# Antibody side chains against an XRE family regulator

A protein surface that mixes small hydrophobic side chains, exposed backbone and charged groups asks a binder to do several things at once. It must cover the greasy parts while giving partners to the polar atoms it cuts off from water. That was the problem posed by this site on an XRE family transcriptional regulator from Hyphomicrobiales.

Target sequence: MFCTRMDILEQLAFNLRRIRVANGISQDELALMSNVERAYVGHIERGKKNPTVITLDKLATALNCHIADFFAEIEEESENPTLPRGRKGNGEKGLR

Starting antibody Fv: VH: EVQLVESGAEVKKPGSSVKVSCKASGYTFNKYRIHWVRQAPGQGLEWMGGIIPEFDKTRYAQKFQGRVTITADESTSTAYMELSSLRSEDTAVYYCARGLPGLQITMAVWGQGTTVTVSS VL: QSALTQPASVSGSLGQSVTISCTGTSSDVEYGEFVSWYQQHPGKAPNLMIYEKKRASGVSNRFSGSKSGNTASLTISGLQAEDEADYYCSSLDDYLLVVFGGGTKLTVL

This is the structural model for those sequences.
């Protein structure tokens, strides 16, 4: 009996996006607030970057959360089969 | 104890502006979003906008874009909401509310409300 | 337009359970994990009851939140007279703007 676990970059991407959305801010706003390059935030949320601990600390500080929150275990519920994944569709309907 | 205390009731004429204040205490003011929510008599809650004071970052509901200005003064721990071009339909109770850490879209602490009456 | 739909009213007898629904109207509202519930008594400010299916500090365990598809639900068990109030859900639209449901008046019989 195996549970499939996200790799650590996917876990980070999912939790960063979730916490950012829970704060009601866009990727561009987070980049400005954390003094991290705008494209870099997007790359992290797509699972494409392995950021330093210092970068994660900047993001956590801007989001008023603990750095450990980026690695929170992603919960599954048996009656809710769809798991949240990073944001899809980067169009105008998304974050600004 | 975390508290938000709003300014007193106001009676305004159509076409004028109103500025409601929200004085915060008991927490680190600049780290938490302040929301503004109004409620017309007998009606539901309506989100107007909010500000994260540390970054002077605002968001406004589309309905109020262009008429509402939300500001914060970190030195006095006070947020402000100004609504211009008032109409009778703007008669409502105006609330400020504070977000939760890490979940700023949630309104955990509320002011007592400010009644604004717009009458000719 | 993205809106949250609640029934206008629900009722239940003392000691019973009731459920208040909150349904998203936009296909872009994928998850109810950002849904919050507020209770409002007449003449008072709203109070946060539930956020992300967790109870706010000091809220009775008679209140619980759940989600299925595009519908979040607030369940109140063991109804008491003081539970008679208006209840609002809130969440985010596609532009990260907060939206409220229209509100539900709970009557305790």
């Amino acid at each position: 009996m195996f549970c499939t676990r996200m790799d650590i970059l996917e876990q980070l991407a999912f939790n960063l996006r979730r916490i950012r959305v829970a704060n009601g801010i866009s990727q561009d706003e987070l980049a400005l607030m954390s003094n991290v390059e705008r494209a870099y935030v997007g790359h992290i949320e797509r699972g494409k970057k392995n950021p330093t601990v210092i970068t994660l600390d900047k993001l956590a500080t801007a989001l008023n959360c603990h750095i450990a929150d980026f690695f929170a275990e992603i919960e599954e519920e048996s009656e809710n089969p769809t798991l949240p994944r990073g944001r899809k569709g980067n169009g105008e309907k998304g974050l600004r | 104890e975390v508290q938000l205390v709003e300014s007193g009731a106001e009676v305004k004429k159509p076409g004028s502006s109103v500025k409601v204040s929200c004085k915060a205490s008991g927490y680190t003011f600049n780290k938490y979003r302040i929301h503004w929510v109004r409620q017309a008599p007998g009606q539901g809650l309506e989100w107007m906008g909010g500000i994260i004071p540390e970054f002077d970052k605002t968001r406004y509901a589309q309905k109020f874009q262009g008429r509402v200005t939300i500001t914060a003064d970190e030195s006095t721990s006070t947020a402000y909401m100004e609504l211009s071009s008032l109409r009778s339909e703007d008669t409502a109770v105006y609330y400020c509310a504070r977000g939760l850490p890490g979940l700023q879209i949630t309104m955990a602490v509320w002011g007592q409300g400010t009644t604004v009456t717009v009458s000719s | 337009q993205s809106a949250l739909t609640q029934p206008a009213s629900v009722s239940g007898s003392l000691g019973q359970s009731v459920t208040i629904s909150c349904t998203g109207t936009s296909s872009d509202v994928e998850y109810g994990e950002f849904v919050s519930w507020y209770q409002q008594h007449p003449g008072k400010a709203p109070n946060l009851m539930i956020y992300e299916k967790k109870r706010a500090s000091g809220v009775s365990n008679r209140f619980s939140g759940s989600k299925s598809g595009n519908t979040a639900s607030l369940t109140i068990s063991g109804l008491q007279a003081e539970d008679e109030a208006d209840y609002y859900c809130s969440s985010l639209d596609d532009y990260l703007l907060v939206v409220f449901g229209g509100g539900t008046k709970l009557t305790v019989l």

All structures here were predicted, and the binding outcomes were computed from them rather than measured. Antibody residues are marked VH or VL and numbered sequentially along each chain. Each variant was built on the working design, the best so far, and compared with it.

At the start, VH CDR-H3 formed backbone hydrogen bonds with target A22, beside VL side chains covering target V21. VH CDR-H2 met target E29 and M33.

1. VH P101L and Q104P, both in CDR-H3, sent computed binding down. VH P101 had grazed target N64, while VH Q104 had paired its backbone with target A22. The variant could not be placed reliably. Proline lacks an amide hydrogen and may have disrupted that pairing, though neither swap was tested alone.

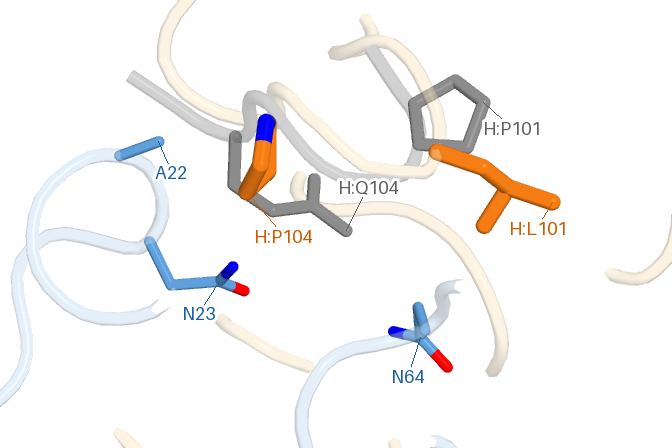
VH Q104P and P101L near target A22, N23 and N64, with old side chains gray, new ones orange and target residues blue. The close-ups each come from a single predicted structure, whose polar contacts are dashed; the text counts only contacts that most of the models share.

2. With VH F55M in CDR-H2, computed binding went down. The phenylalanine had rested against target M33 and A62, whereas methionine, in a shifted pose, kept only M33. VH K31 also lost its hydrogen bond to target N64, although VH G102 gained one to target N23. A broad ring probably covered this patch better than a flexible chain.

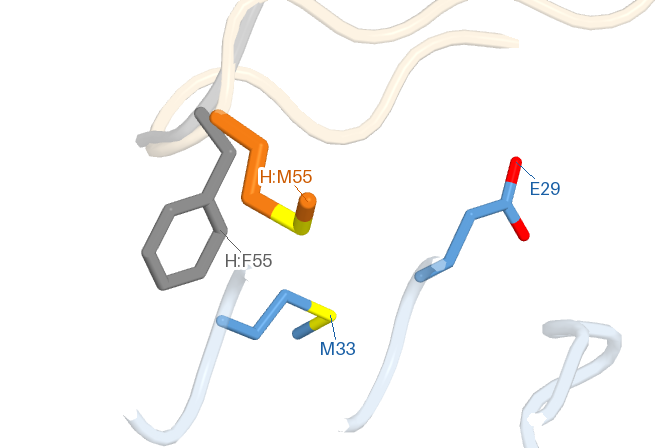
VH F55M beside target E29 and M33, with the old binder overlaid on the new pose.

3. VH R33H in CDR-H1 raised computed binding. Arginine had hydrogen-bonded to the backbone of target N23 and G24, and histidine lay against N23 instead. The pose shifted, bringing VH K57 into a salt bridge with target E29. The shorter side chain may have let the neighbouring loop settle better. This became the working design.

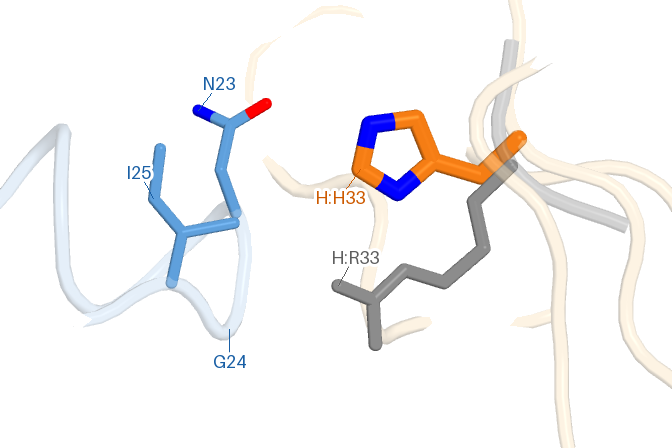
VH R33H with target N23, G24 and I25.

4. After VH L103N and I105V in CDR-H3, computed binding went up, and both swaps were kept. Both positions still touched target A22, and valine preserved isoleucine's backbone hydrogen bond there and its contact with target N23. These nearly unchanged contacts did not explain the gain.

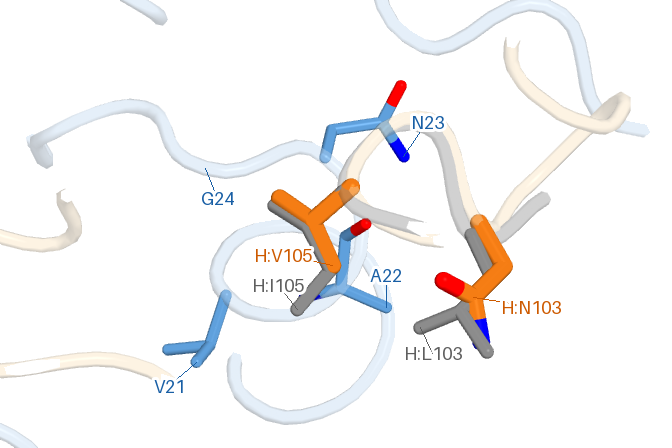
VH I105V and L103N along target V21 to G24, with the old binder overlaid on the new pose.

5. VL Y31F and E52Q left computed binding about level, so neither was kept. VL position 31 lost its contact with target P84, and the neutral glutamine gave up a salt bridge to target R18. That bridge appeared dispensable in this setting.

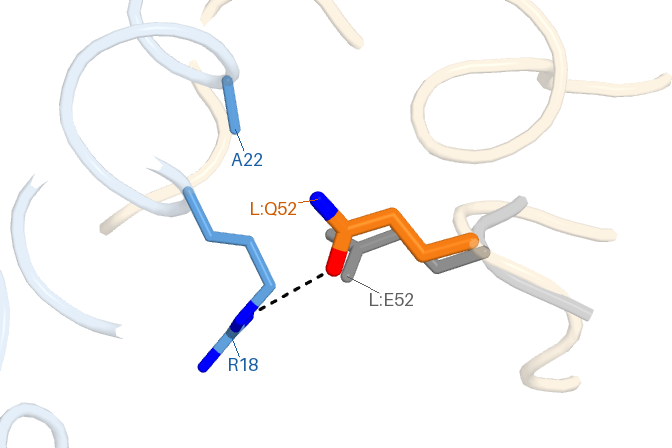
VL E52Q near target R18 and A22.

6. Pairing VL K53T with L92G drove computed binding far down. The lysine had formed a salt bridge with target E77, and the leucine had covered target V21. No dependable pose emerged afterwards. Glycine may have left a hydrophobic gap or loosened CDR-L3, but its effect could not be separated from the lost charge.

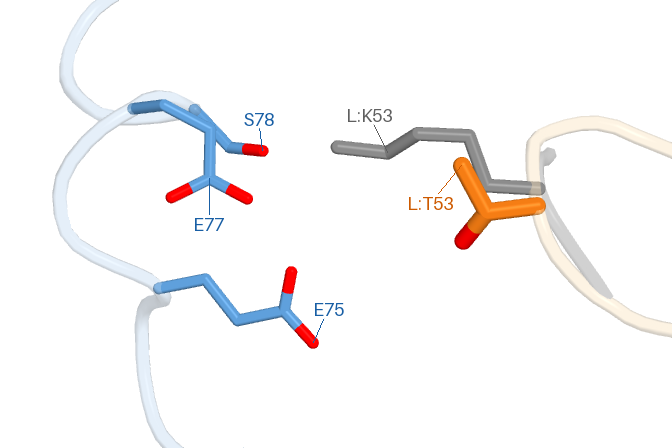
VL K53T near target E75, E77 and S78, with the variant overlaid on the earlier pose.

7. The swaps VH P101E and VL F34I lowered computed binding. VH position 101 only brushed target N64 before and after. In CDR-L1, phenylalanine had spanned target R18, V21 and A22, while isoleucine reached only A22. Reduced coverage of the helix was a plausible cause, though the added charge could also have mattered.

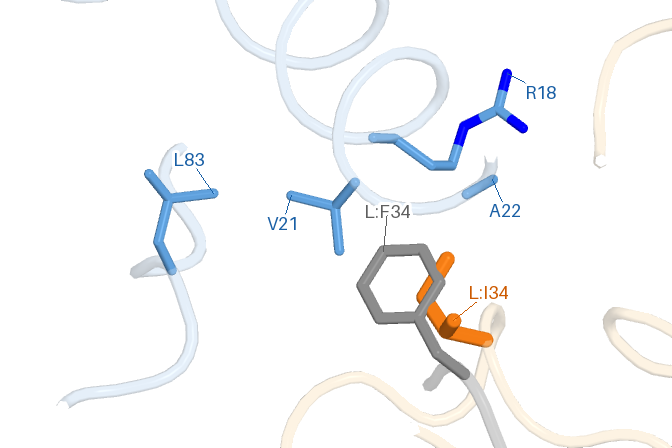
VL F34I with target R18, V21, A22 and L83.

8. When VH N103I joined VL E33N, computed binding fell. Isoleucine touched target A22 just as asparagine had, and VL position 33 lost only glancing contacts with target E77 and S78. The contacts offered no clear cause.

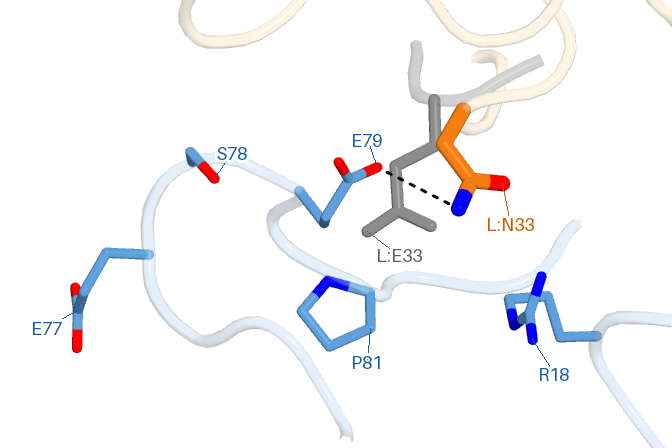
VL E33N near target R18, E77, S78 and E79.

9. VH K57R with VL E52D took computed binding down. Arginine kept the salt bridge to target E29 and added contact with target M33, but the shorter aspartate no longer reached target R18. Variant 5 had lost that same bridge without an evident cost, so its loss alone was an incomplete explanation.

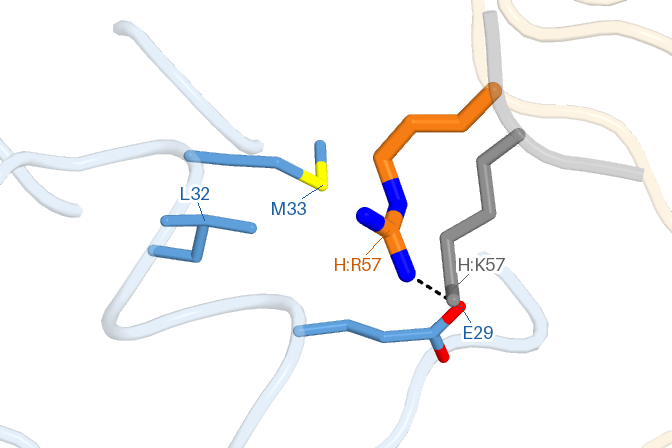
VH K57R beside target E29, L32 and M33.

10. With VH R59Y and VL L96W, computed binding dropped steeply. Arginine had hydrogen-bonded to the backbone of target G24 and formed a salt bridge with target E29. Tyrosine still met E29, but without a charge. Tryptophan spread well beyond leucine's footprint on target G24 and I25, reaching R20, V21 and R87 among others. Either that extra contact could not replace the arginine, or the bulky ring was itself a burden.

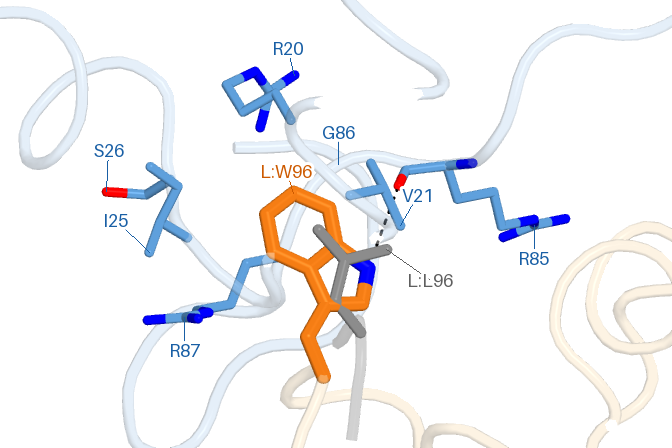
VL L96W among target R20, V21, I25, S26 and R85 to R87.

11. VL E33S and L97I moved computed binding down. Serine lost the faint contacts with target E77 and S78, and VL position 97 had no lasting target contact in either form. An indirect effect on loop shape or charge was possible, but the contacts left the cause open.

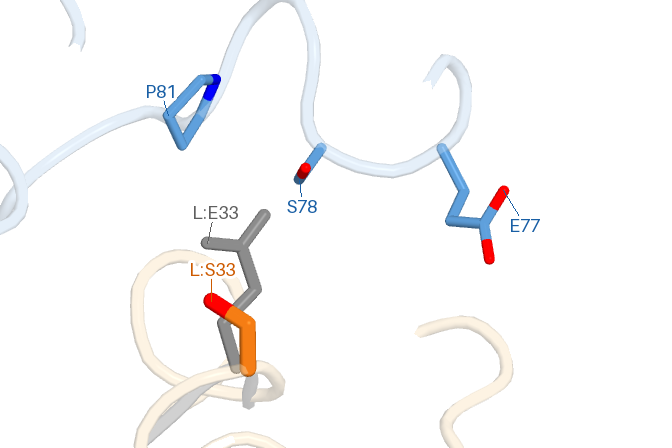
VL E33S near target E77, S78 and P81.

12. Under VL E30Q and Y95R, computed binding held roughly steady. In a shifted pose, glutamine skimmed target R17 and R96, where glutamate had made no stable contact, while the tyrosine's contact with target R96 disappeared. Neither position seemed to contribute much, and the working design stayed as it was.

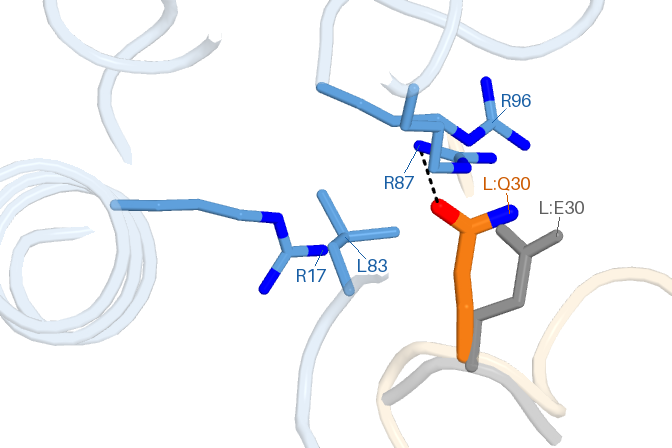
VL E30Q near target R17, L83, R87 and R96, with the old binder overlaid on the new pose.

13. VH R59T plus Q104R sent computed binding sharply down. Threonine lost both links to target G24 and E29. The new VH R104 kept the backbone pairing with target A22 and added hydrogen bonds to target N23 and A62, while VH V105 slipped off N23. As in variant 10, new contacts apparently failed to make up for losing VH R59.

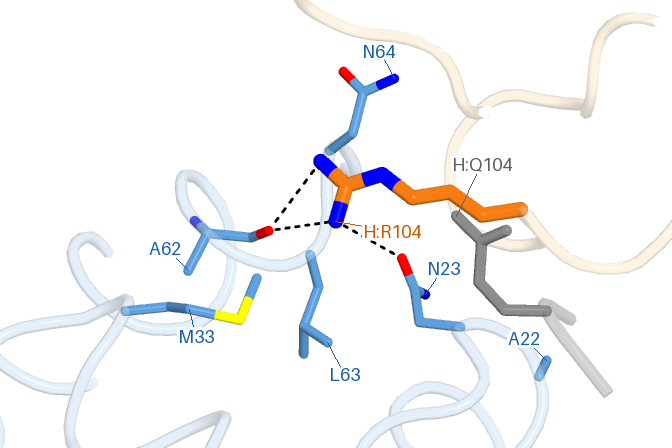
VH Q104R with target A22, N23, M33 and A62 to N64.

14. Combining VH G102D and VL E52N brought computed binding down. Glycine's backbone hydrogen bond with target N64 vanished, as did the VL salt bridge to target R18 and the contact of VH N103 with target A22. Aspartate's charge may have been poorly accommodated in this part of CDR-H3.

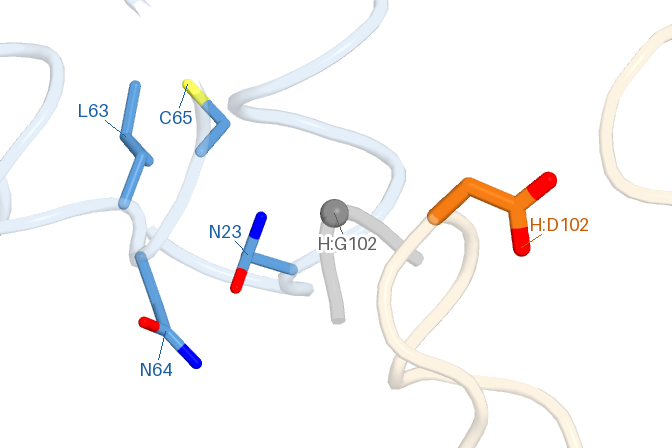
VH G102D near target N23, L63, N64 and C65.

15. For VH R59Y and N103Y, computed binding went down. VH Y59 again replaced the arginine's links with a neutral hydrogen bond and packing at target E29. VH Y103 stayed on target A22 and added a hydrogen bond to target R18. The pose shifted, and VL K53 parted from target E77. Losing the arginine was again a likely contributor.

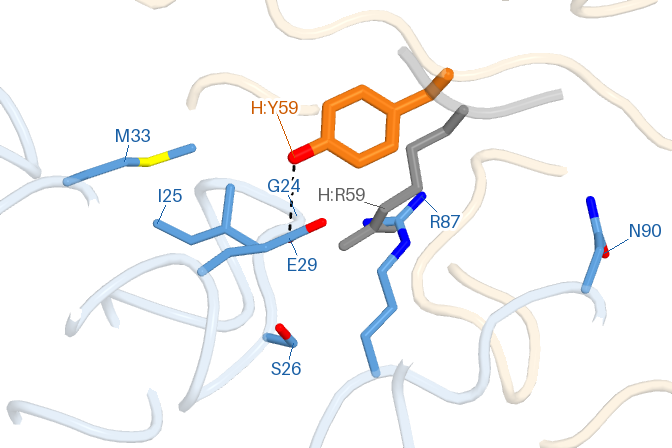
VH R59Y with target G24 to S26, E29, M33 and R87.

16. VH G102L and VL Y95N pushed computed binding up, and both entered the working design. Leucine traded glycine's backbone bond with target N64 for packing against target I19, C65 and D69, while asparagine gave up the tyrosine's contact with target R96. As the pose shifted, VH I52 met target I25 and VL L96 reached target S26. Newly buried nonpolar surface probably helped, though the leucine was never tested alone.

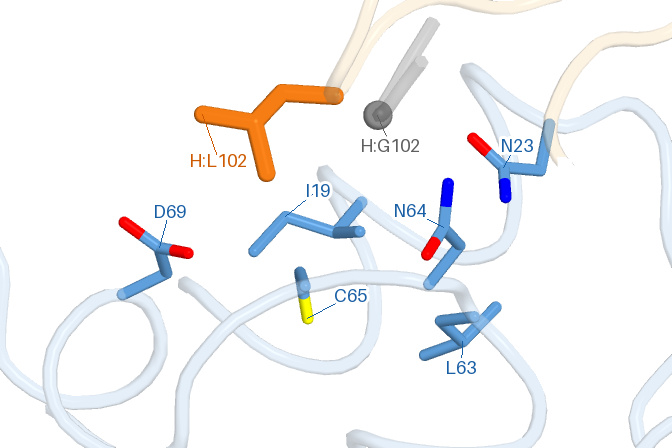
VH G102L among target I19, N64, C65 and D69.

17. VL E30Y in CDR-L1 left computed binding essentially unchanged and was not kept. Glutamate had by now formed a salt bridge with target R17, whereas tyrosine found no stable partner. The pose shifted and the bridge from VL K53 to target E77 also broke, suggesting that neither bridge was essential.

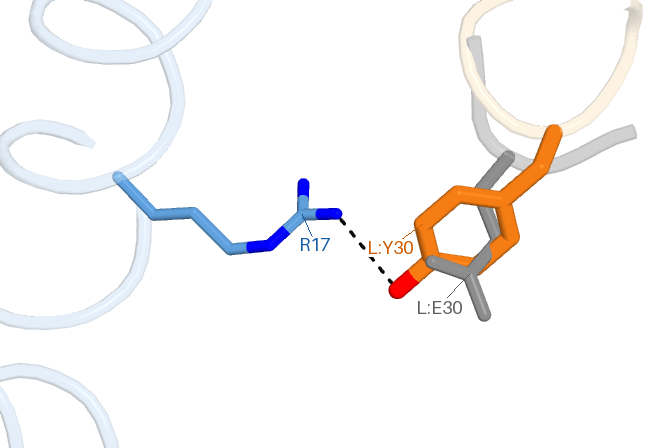
VL E30Y near target R17, with the old binder overlaid on the new pose.

The best design overall was variant 16, carrying VH R33H, G102L, L103N and I105V together with VL Y95N. Its computed binding was far above that of the start, and its interface was confidently predicted.

Final sequence: VH: EVQLVESGAEVKKPGSSVKVSCKASGYTFNKYHIHWVRQAPGQGLEWMGGIIPEFDKTRYAQKFQGRVTITADESTSTAYMELSSLRSEDTAVYYCARGLPLNQVTMAVWGQGTTVTVSS VL: QSALTQPASVSGSLGQSVTISCTGTSSDVEYGEFVSWYQQHPGKAPNLMIYEKKRASGVSNRFSGSKSGNTASLTISGLQAEDEADYYCSSLDDNLLVVFGGGTKLTVL

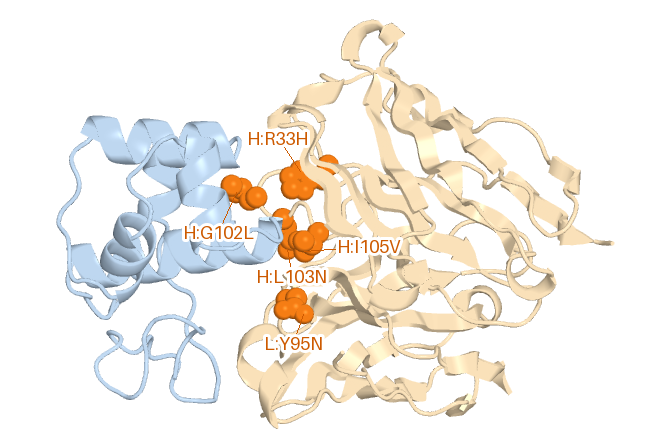
The whole final complex, with the target pale blue, the binder pale orange and side chains that differ from the start as orange spheres.

Against this target, the predictions favored a CDR-H3 whose backbone paired with target A22 through VH Q104 and V105, with leucine at VH 102 and asparagine at VH 103 alongside. Single swaps supported histidine over arginine at VH 33, against target N23, and an aromatic ring at VH 55, over target M33 and A62. Paired swaps pointed, less directly, to arginine at VH 59 for target G24 and E29, and to hydrophobic cover of target V21 by VL F34 and L92.

The changes to avoid, on these predictions, were replacing VH R59, shrinking that hydrophobic cover, and putting proline at VH 104 or aspartate at VH 102. The VL salt bridges looked more negotiable, and extra contacts from larger side chains were no guarantee of higher computed binding.